The target is the peptidoglycan binding-like domain-containing protein from a Verrucomicrobiota bacterium.

Target sequence: MYGYDGLPPDQIIANVQYALQQLGYFSEAVDGVLGGVTRSAIEDYQVENNLPVTGAIDRPLLISLGFIR

Starting nanobody, numbered sequentially: QVQLVESGGGLVQAGGSLRLSCAASGRTSDIRAMGWFRQAQGKEREFVATIILKVGITYYTNSVKGRFTISRDDATNTVYLQMNSLKPEDTAIYYCAAETEASLLIPSRESDYDYWGQGTQVTVSS

Modelled complex:
Amino acid sequence: MYGYDGLPPDQIIANVQYALQQLGYFSEAVDGVLGGVTRSAIEDYQVENNLPVTGAIDRPLLISLGFIR
Amino acid sequence: QVQLVESGGGLVQAGGSLRLSCAASGRTSDIRAMGWFRQAQGKEREFVATIILKVGITYYTNSVKGRFTISRDDATNTVYLQMNSLKPEDTAIYYCAAETEASLLIPSRESDYDYWGQGTQVTVSS
């Protein structure tokens, strides 16, 4: 997911981490790194929100978090 | 197609509190985020806070973190800015703004917002 909407990948990851942190799924520092803890937080959110459980920053996730339509 | 009406501004002593309201009307289902900007006399308009309405995610400029809280009431299509521990440098016209276009960014730039209110004056005296 490089360069989506012109943003660097690490900024996209950081935005997702920050959103998940506010929602209670992610408790580590927002560092823009898509590591194992971040993937697990994405999966937990996906399960609770009836999304495909990919552990990835994909379009259904971004729509659900309100970043895109 | 979206109209925004701010209220709650006024004169307050340093250390005091005010709550601003922004009521949205029209095609409010198109709104992704609502935010507050402020403009002090002789300065550029600056970002204060925003909330992404779908999930309630909030962002603040550093100078207001811990003092200001943005919140929403979905039943009334209203967003609030609770301003505590006010300082003279918080004196400004406060504008409500709404964003209707999709973005991967938290919308912290003026250009991210499509609709604007007329503004409400907040004056903090020492």

All structures and binding effects described here are computed predictions rather than measurements.

Is the R32→N/T100→S/L104→F variant likely to gain or lose affinity? Binder R32 hydrogen-bonds to target G66's backbone, and T100 grazes target R69. L104 packs against target Y4, D5, L7, I12, L62 and I68, and its backbone bonds to N15.

Prediction: Likely to lose affinity. No reliable pose emerges. Phenylalanine may crowd the site that holds leucine, but no change is isolated.

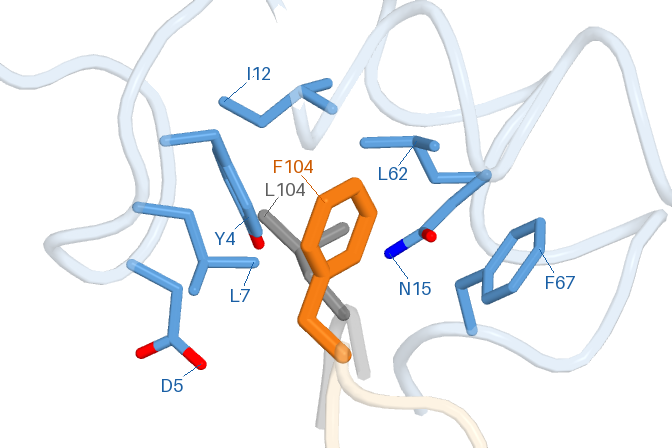
L104→F near target Y4, L7 and I12, with old side chains gray, new ones orange and target residues blue. Only one of the repeated predictions is pictured each time, with dashes for its possible hydrogen bonds; the description keeps to bonds found in a majority of the models.

If R32→L/I106→F were the only difference, would binding remain the same? Binder R32 bonds to target G66, while I106 has no stable contact.

Prediction: No, it would increase. L32 packs against target R69, and F106 against Q11 and I12. Added nonpolar contact may outweigh the lost hydrogen bonds. Both changes are kept.

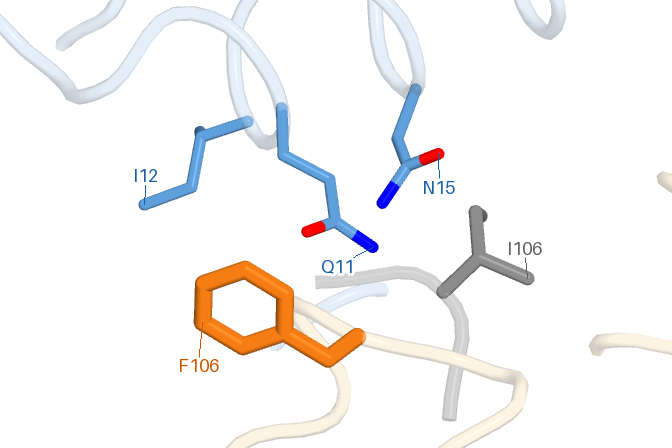
I106→F near target Q11, I12 and N15, with the old binder overlaid.

Can Y59→L/S103→F/F106→S be regarded as beneficial? Binder Y59 packs against target N15 and Y18 and bonds to N15's backbone. S103 skims target F67 and I68, and F106 rests on Q11 and I12.

Prediction: No, it is detrimental to binding. F103 reaches target I68, but L59 keeps only Y18 and S106 hardly makes contact. Losing two aromatic contacts probably costs more than F103 adds.

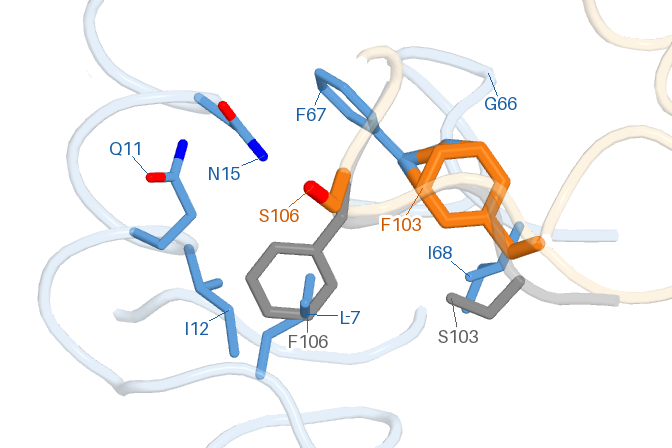
S103→F/F106→S near target Q11, I12, F67 and I68.

Is I57→G/E101→D/S103→E likely to gain or lose affinity? Binder I57 packs against target A19, E101 brushes R69, and S103 lies lightly against F67 and I68.

Prediction: Likely to lose a great deal, with no dependable pose. Glycine removes a nonpolar side chain and glutamate brings charge near nonpolar residues; either could contribute.

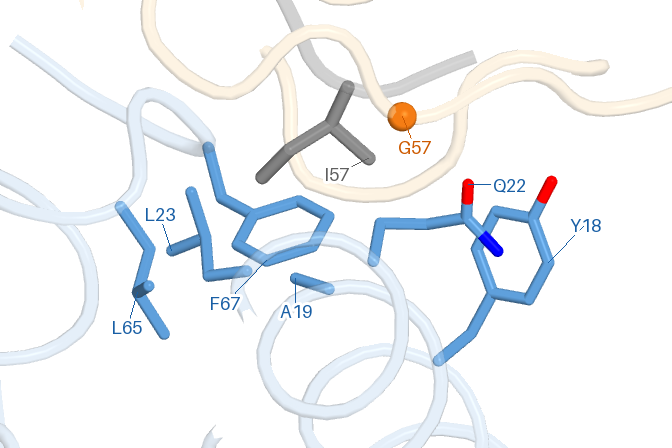
I57→G near target Y18, A19 and L23.

With F106→H alone, would binding remain the same? Binder F106 contacts target Q11 and I12.

Prediction: Yes, approximately. H106 moves to target L7, and binder L104 gains contacts with D5 and F67, which may compensate. The best design so far keeps F106.

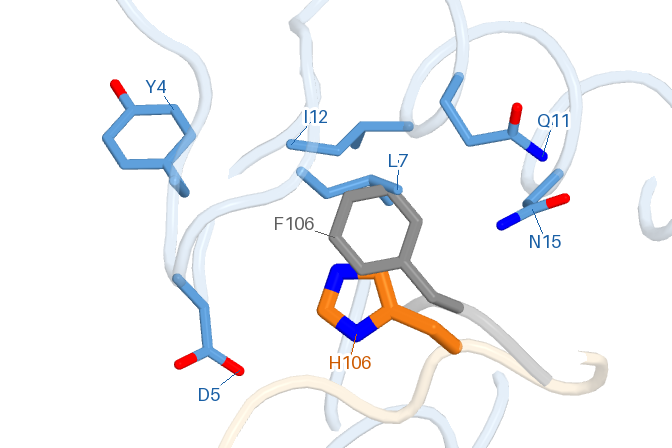
F106→H near target L7, Q11 and I12.

Does T58→P/Y59→S/F106→W benefit target engagement? Binder T58 bonds to target Q22 through both backbone and side chain, Y59 engages N15 and Y18, and F106 covers Q11 and I12.

Prediction: No, binding weakens. P58's backbone bonds to target Y18 and W106 packs there, but S59 has no lasting contact. Proline lacks threonine's hydroxyl and backbone NH, so the lost Q22 bonds may share the blame.

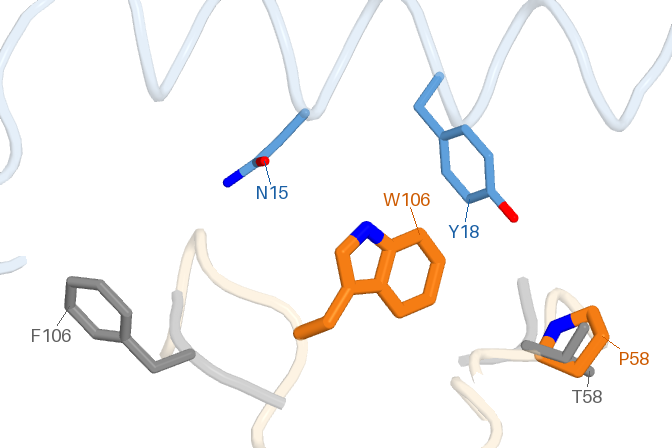
F106→W/T58→P near target N15 and Y18, with the old binder overlaid.

Is L104→I likely to gain or lose affinity? Binder L104 now forms a backbone-to-backbone hydrogen bond with target F67.

Prediction: Likely to gain affinity. I104 retains that bond and also packs against F67, while binder L105 gains target I68. Branching nearer the backbone may suit this pose. I104 is carried forward.

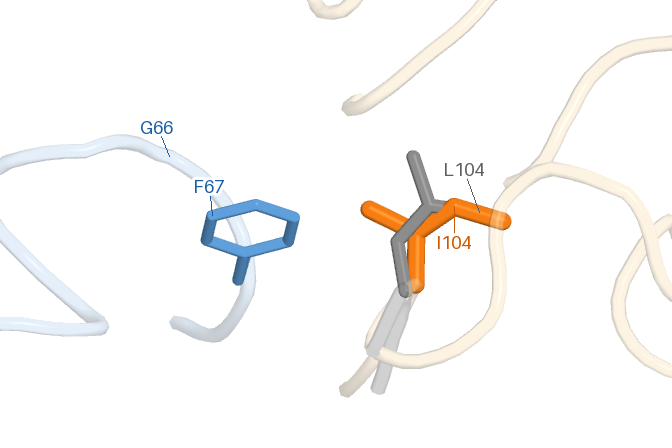
L104→I near target G66 and F67.

Would binding remain the same with S108→D? Binder S108 has no consistent target contact.

Prediction: No, it would decrease. D108 makes none either, but binder I104 trades its bond and packing with target F67 for I12, L62 and I68. The effect seems indirect, perhaps through the shape of CDR3.

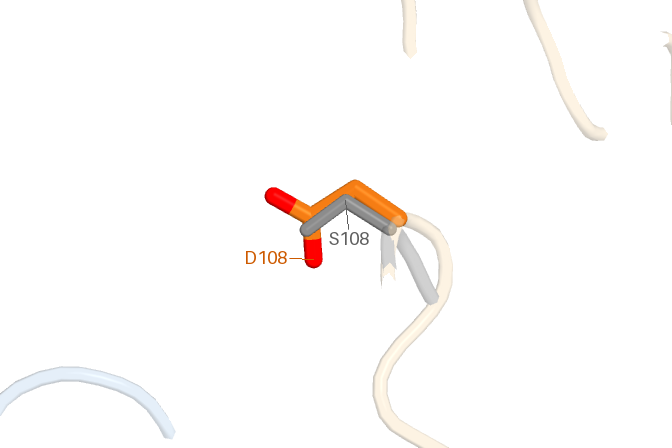
S108→D, with no target residue close enough to draw.

Can I57→L be considered beneficial? Binder I57 packs against target A19 and L65.

Prediction: No, it is strongly detrimental to binding. L57 adds target Q22 and L23, yet binder Y59 loses N15 and F67. Leucine's shape may unsettle its neighbors, so touching more residues need not mean a better fit.

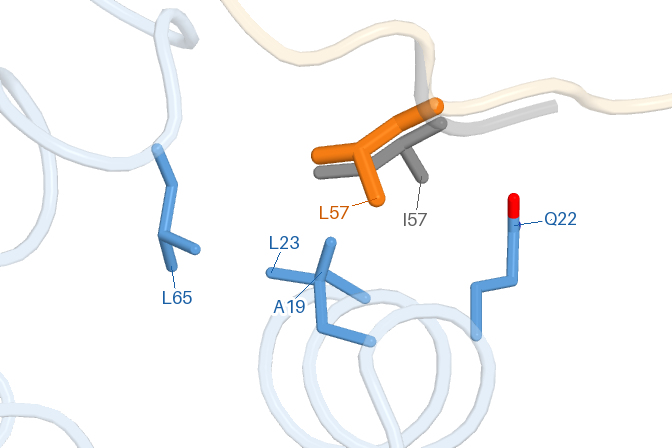
I57→L near target A19, Q22, L23 and L65.

Is V55→W/E101→T/L105→M likely to gain or lose affinity? Binder V55 touches target L65, and E101 grazes R69. L105 packs against target I12, L62, F67 and I68, with a backbone bond to N15.

Prediction: Likely to lose substantially. W55 spreads over target Y18, A19, Q22, L23, L65 and F67, M105 keeps I12 and I68 and bonds to L7, and T101 remains peripheral. The pose shifts, and binder K54 loses target I63 and G66. Tryptophan's bulk is one possible cause.

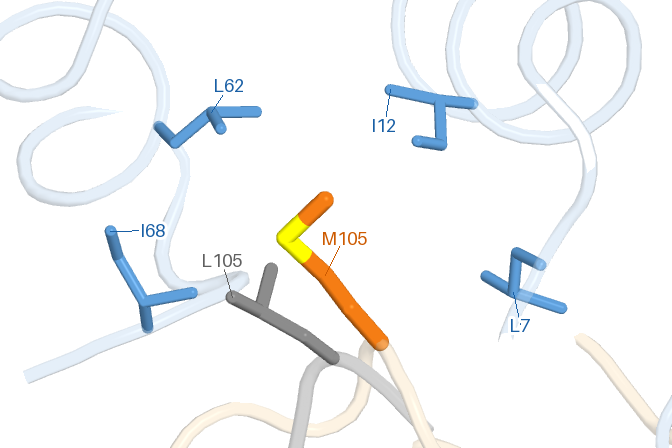
L105→M near target L7, I12, L62 and I68, with the old binder overlaid.

Would Y59→D/A102→T/P107→L leave binding the same? Binder Y59 contacts target N15, Y18 and F67, A102 pairs backbones with R69, and P107 skims N15 and F67.

Prediction: No, it would fall sharply. The nanobody shifts, T102 moves to target Y4 and D5, and D59 and L107 make only marginal contact. Removing the tyrosine ring and the loop-stiffening proline could both matter.

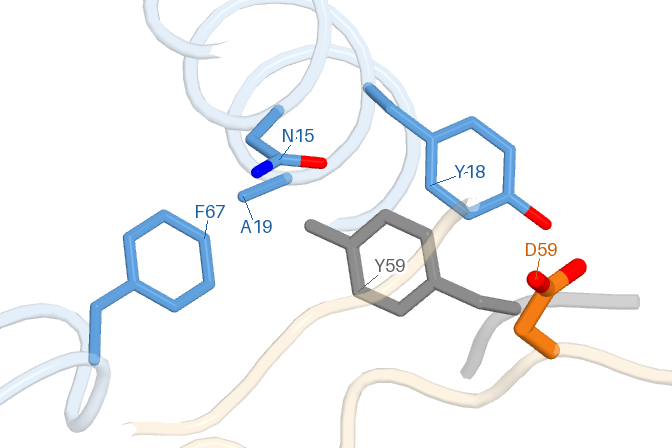
Y59→D near target N15, Y18 and F67.

Is L32→F/I104→Q beneficial for engagement? Binder L32 rests on target R69, while I104 bonds to and packs against F67.

Prediction: No, it is highly detrimental to binding, and no trustworthy pose results. Polar glutamine may replace isoleucine poorly, though F32 could also be responsible.

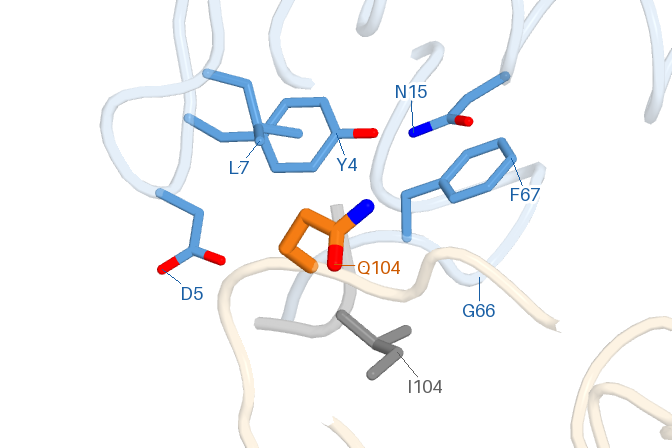
I104→Q near target L7, N15 and F67.

Is T58→P/I104→L likely to gain or lose affinity? Binder T58 bonds to target Q22, and I104 holds F67.

Prediction: Likely to lose heavily. P58 bonds to target Y18 instead, and L104 moves to Y4, L7, I12 and N15. Both P58 variants give up Q22 and fare worse, suggesting those bonds matter, although this change also reverses the earlier gain at 104.

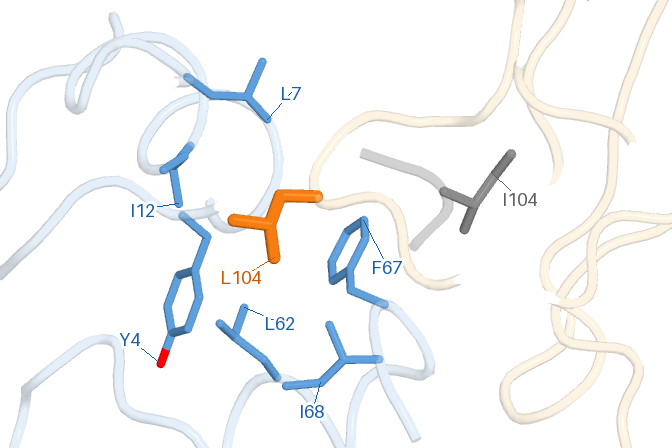
I104→L near target Y4, L7, I12 and F67, with the old binder overlaid.

Would binding remain the same with V55→L/A102→Y/I104→L? Binder V55 touches target L65, while A102 and I104 pair backbones with R69 and F67, respectively.

Prediction: No, it would increase. In a shifted pose, L55 reaches target L23, Y45 and L65, Y102 meets G3, and L104 contacts L7 and N15. Binder S103 takes over the F67 bond. Leucine may fill the nonpolar patch better than valine, but credit cannot be separated. All three changes are kept.

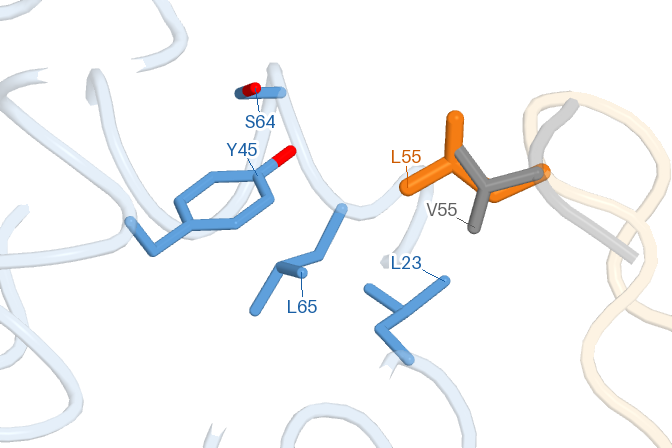
V55→L near target L23, Y45 and L65.

Can K54→W/Y102→A be regarded as beneficial? Binder K54 bonds to target I63's backbone and packs against S64 and G66, while Y102 touches G3.

Prediction: No, binding suffers greatly, with no convincing pose. Tryptophan may be unable to copy lysine's flexible reach, and alanine removes the ring that meets G3.

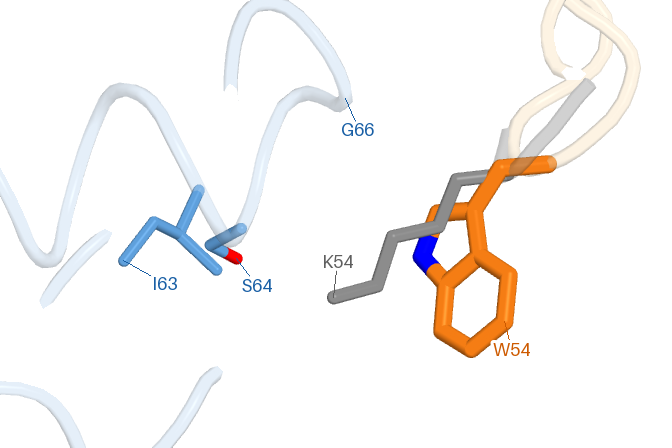
K54→W near target I63, S64 and G66.

Is F106→L likely to gain or lose affinity? Binder F106 now packs against target A14, N15 and Y18, with a backbone bond to N15.

Prediction: Likely to lose affinity. L106 moves to target L7 and Q11, and binder L105 loses Y18. A flat ring probably suits this helical surface better.

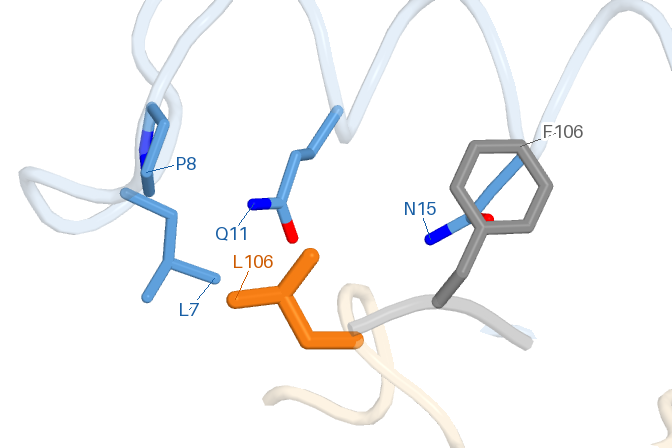
F106→L near target L7, Q11 and N15, with the old binder overlaid.

The best design overall carries R32→L/V55→L/A102→Y/I106→F and is predicted to bind far better than the start, with a confidently modelled interface.

Final sequence: QVQLVESGGGLVQAGGSLRLSCAASGRTSDILAMGWFRQAQGKEREFVATIILKLGITYYTNSVKGRFTISRDDATNTVYLQMNSLKPEDTAIYYCAAETEYSLLFPSRESDYDYWGQGTQVTVSS

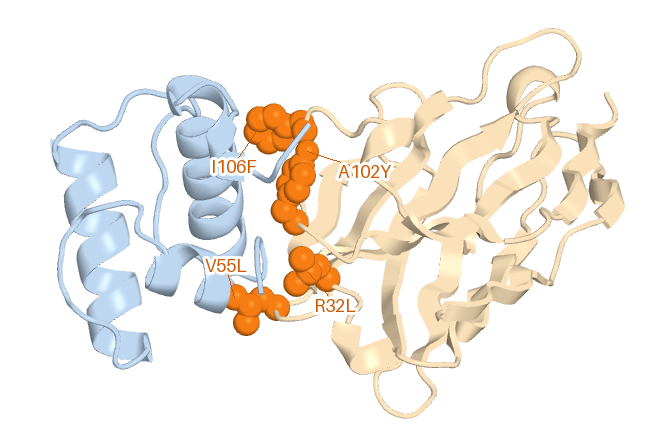
The final complex, with the target pale blue, the binder pale orange and changed side chains as orange spheres.

The predictions favor nonpolar binder side chains of the right shape: leucine at 55 against target L23, Y45 and L65, isoleucine at 57 against A19 and L23, and leucine or isoleucine at 104, depending on the pose. Binder L105 and F106 cover the target helix around N15 and Y18, with Y59 alongside. Histidine at 106 appears tolerated in an earlier pose. Binder L32 against target I68 and R69, and Y102 against G3, are supported only in combination with other changes.

The favored polar contacts join binder K54 to target I63's backbone, T58 to Q22, S103 to G66 and F67, and D30 to R69 through a salt bridge. Taken singly, I57→L, S108→D and F106→L are changes to avoid. Evidence from combined changes also cautions against proline at 58, removing the ring at 59, tryptophan at 54 or 55, and phenylalanine or glutamine at 104.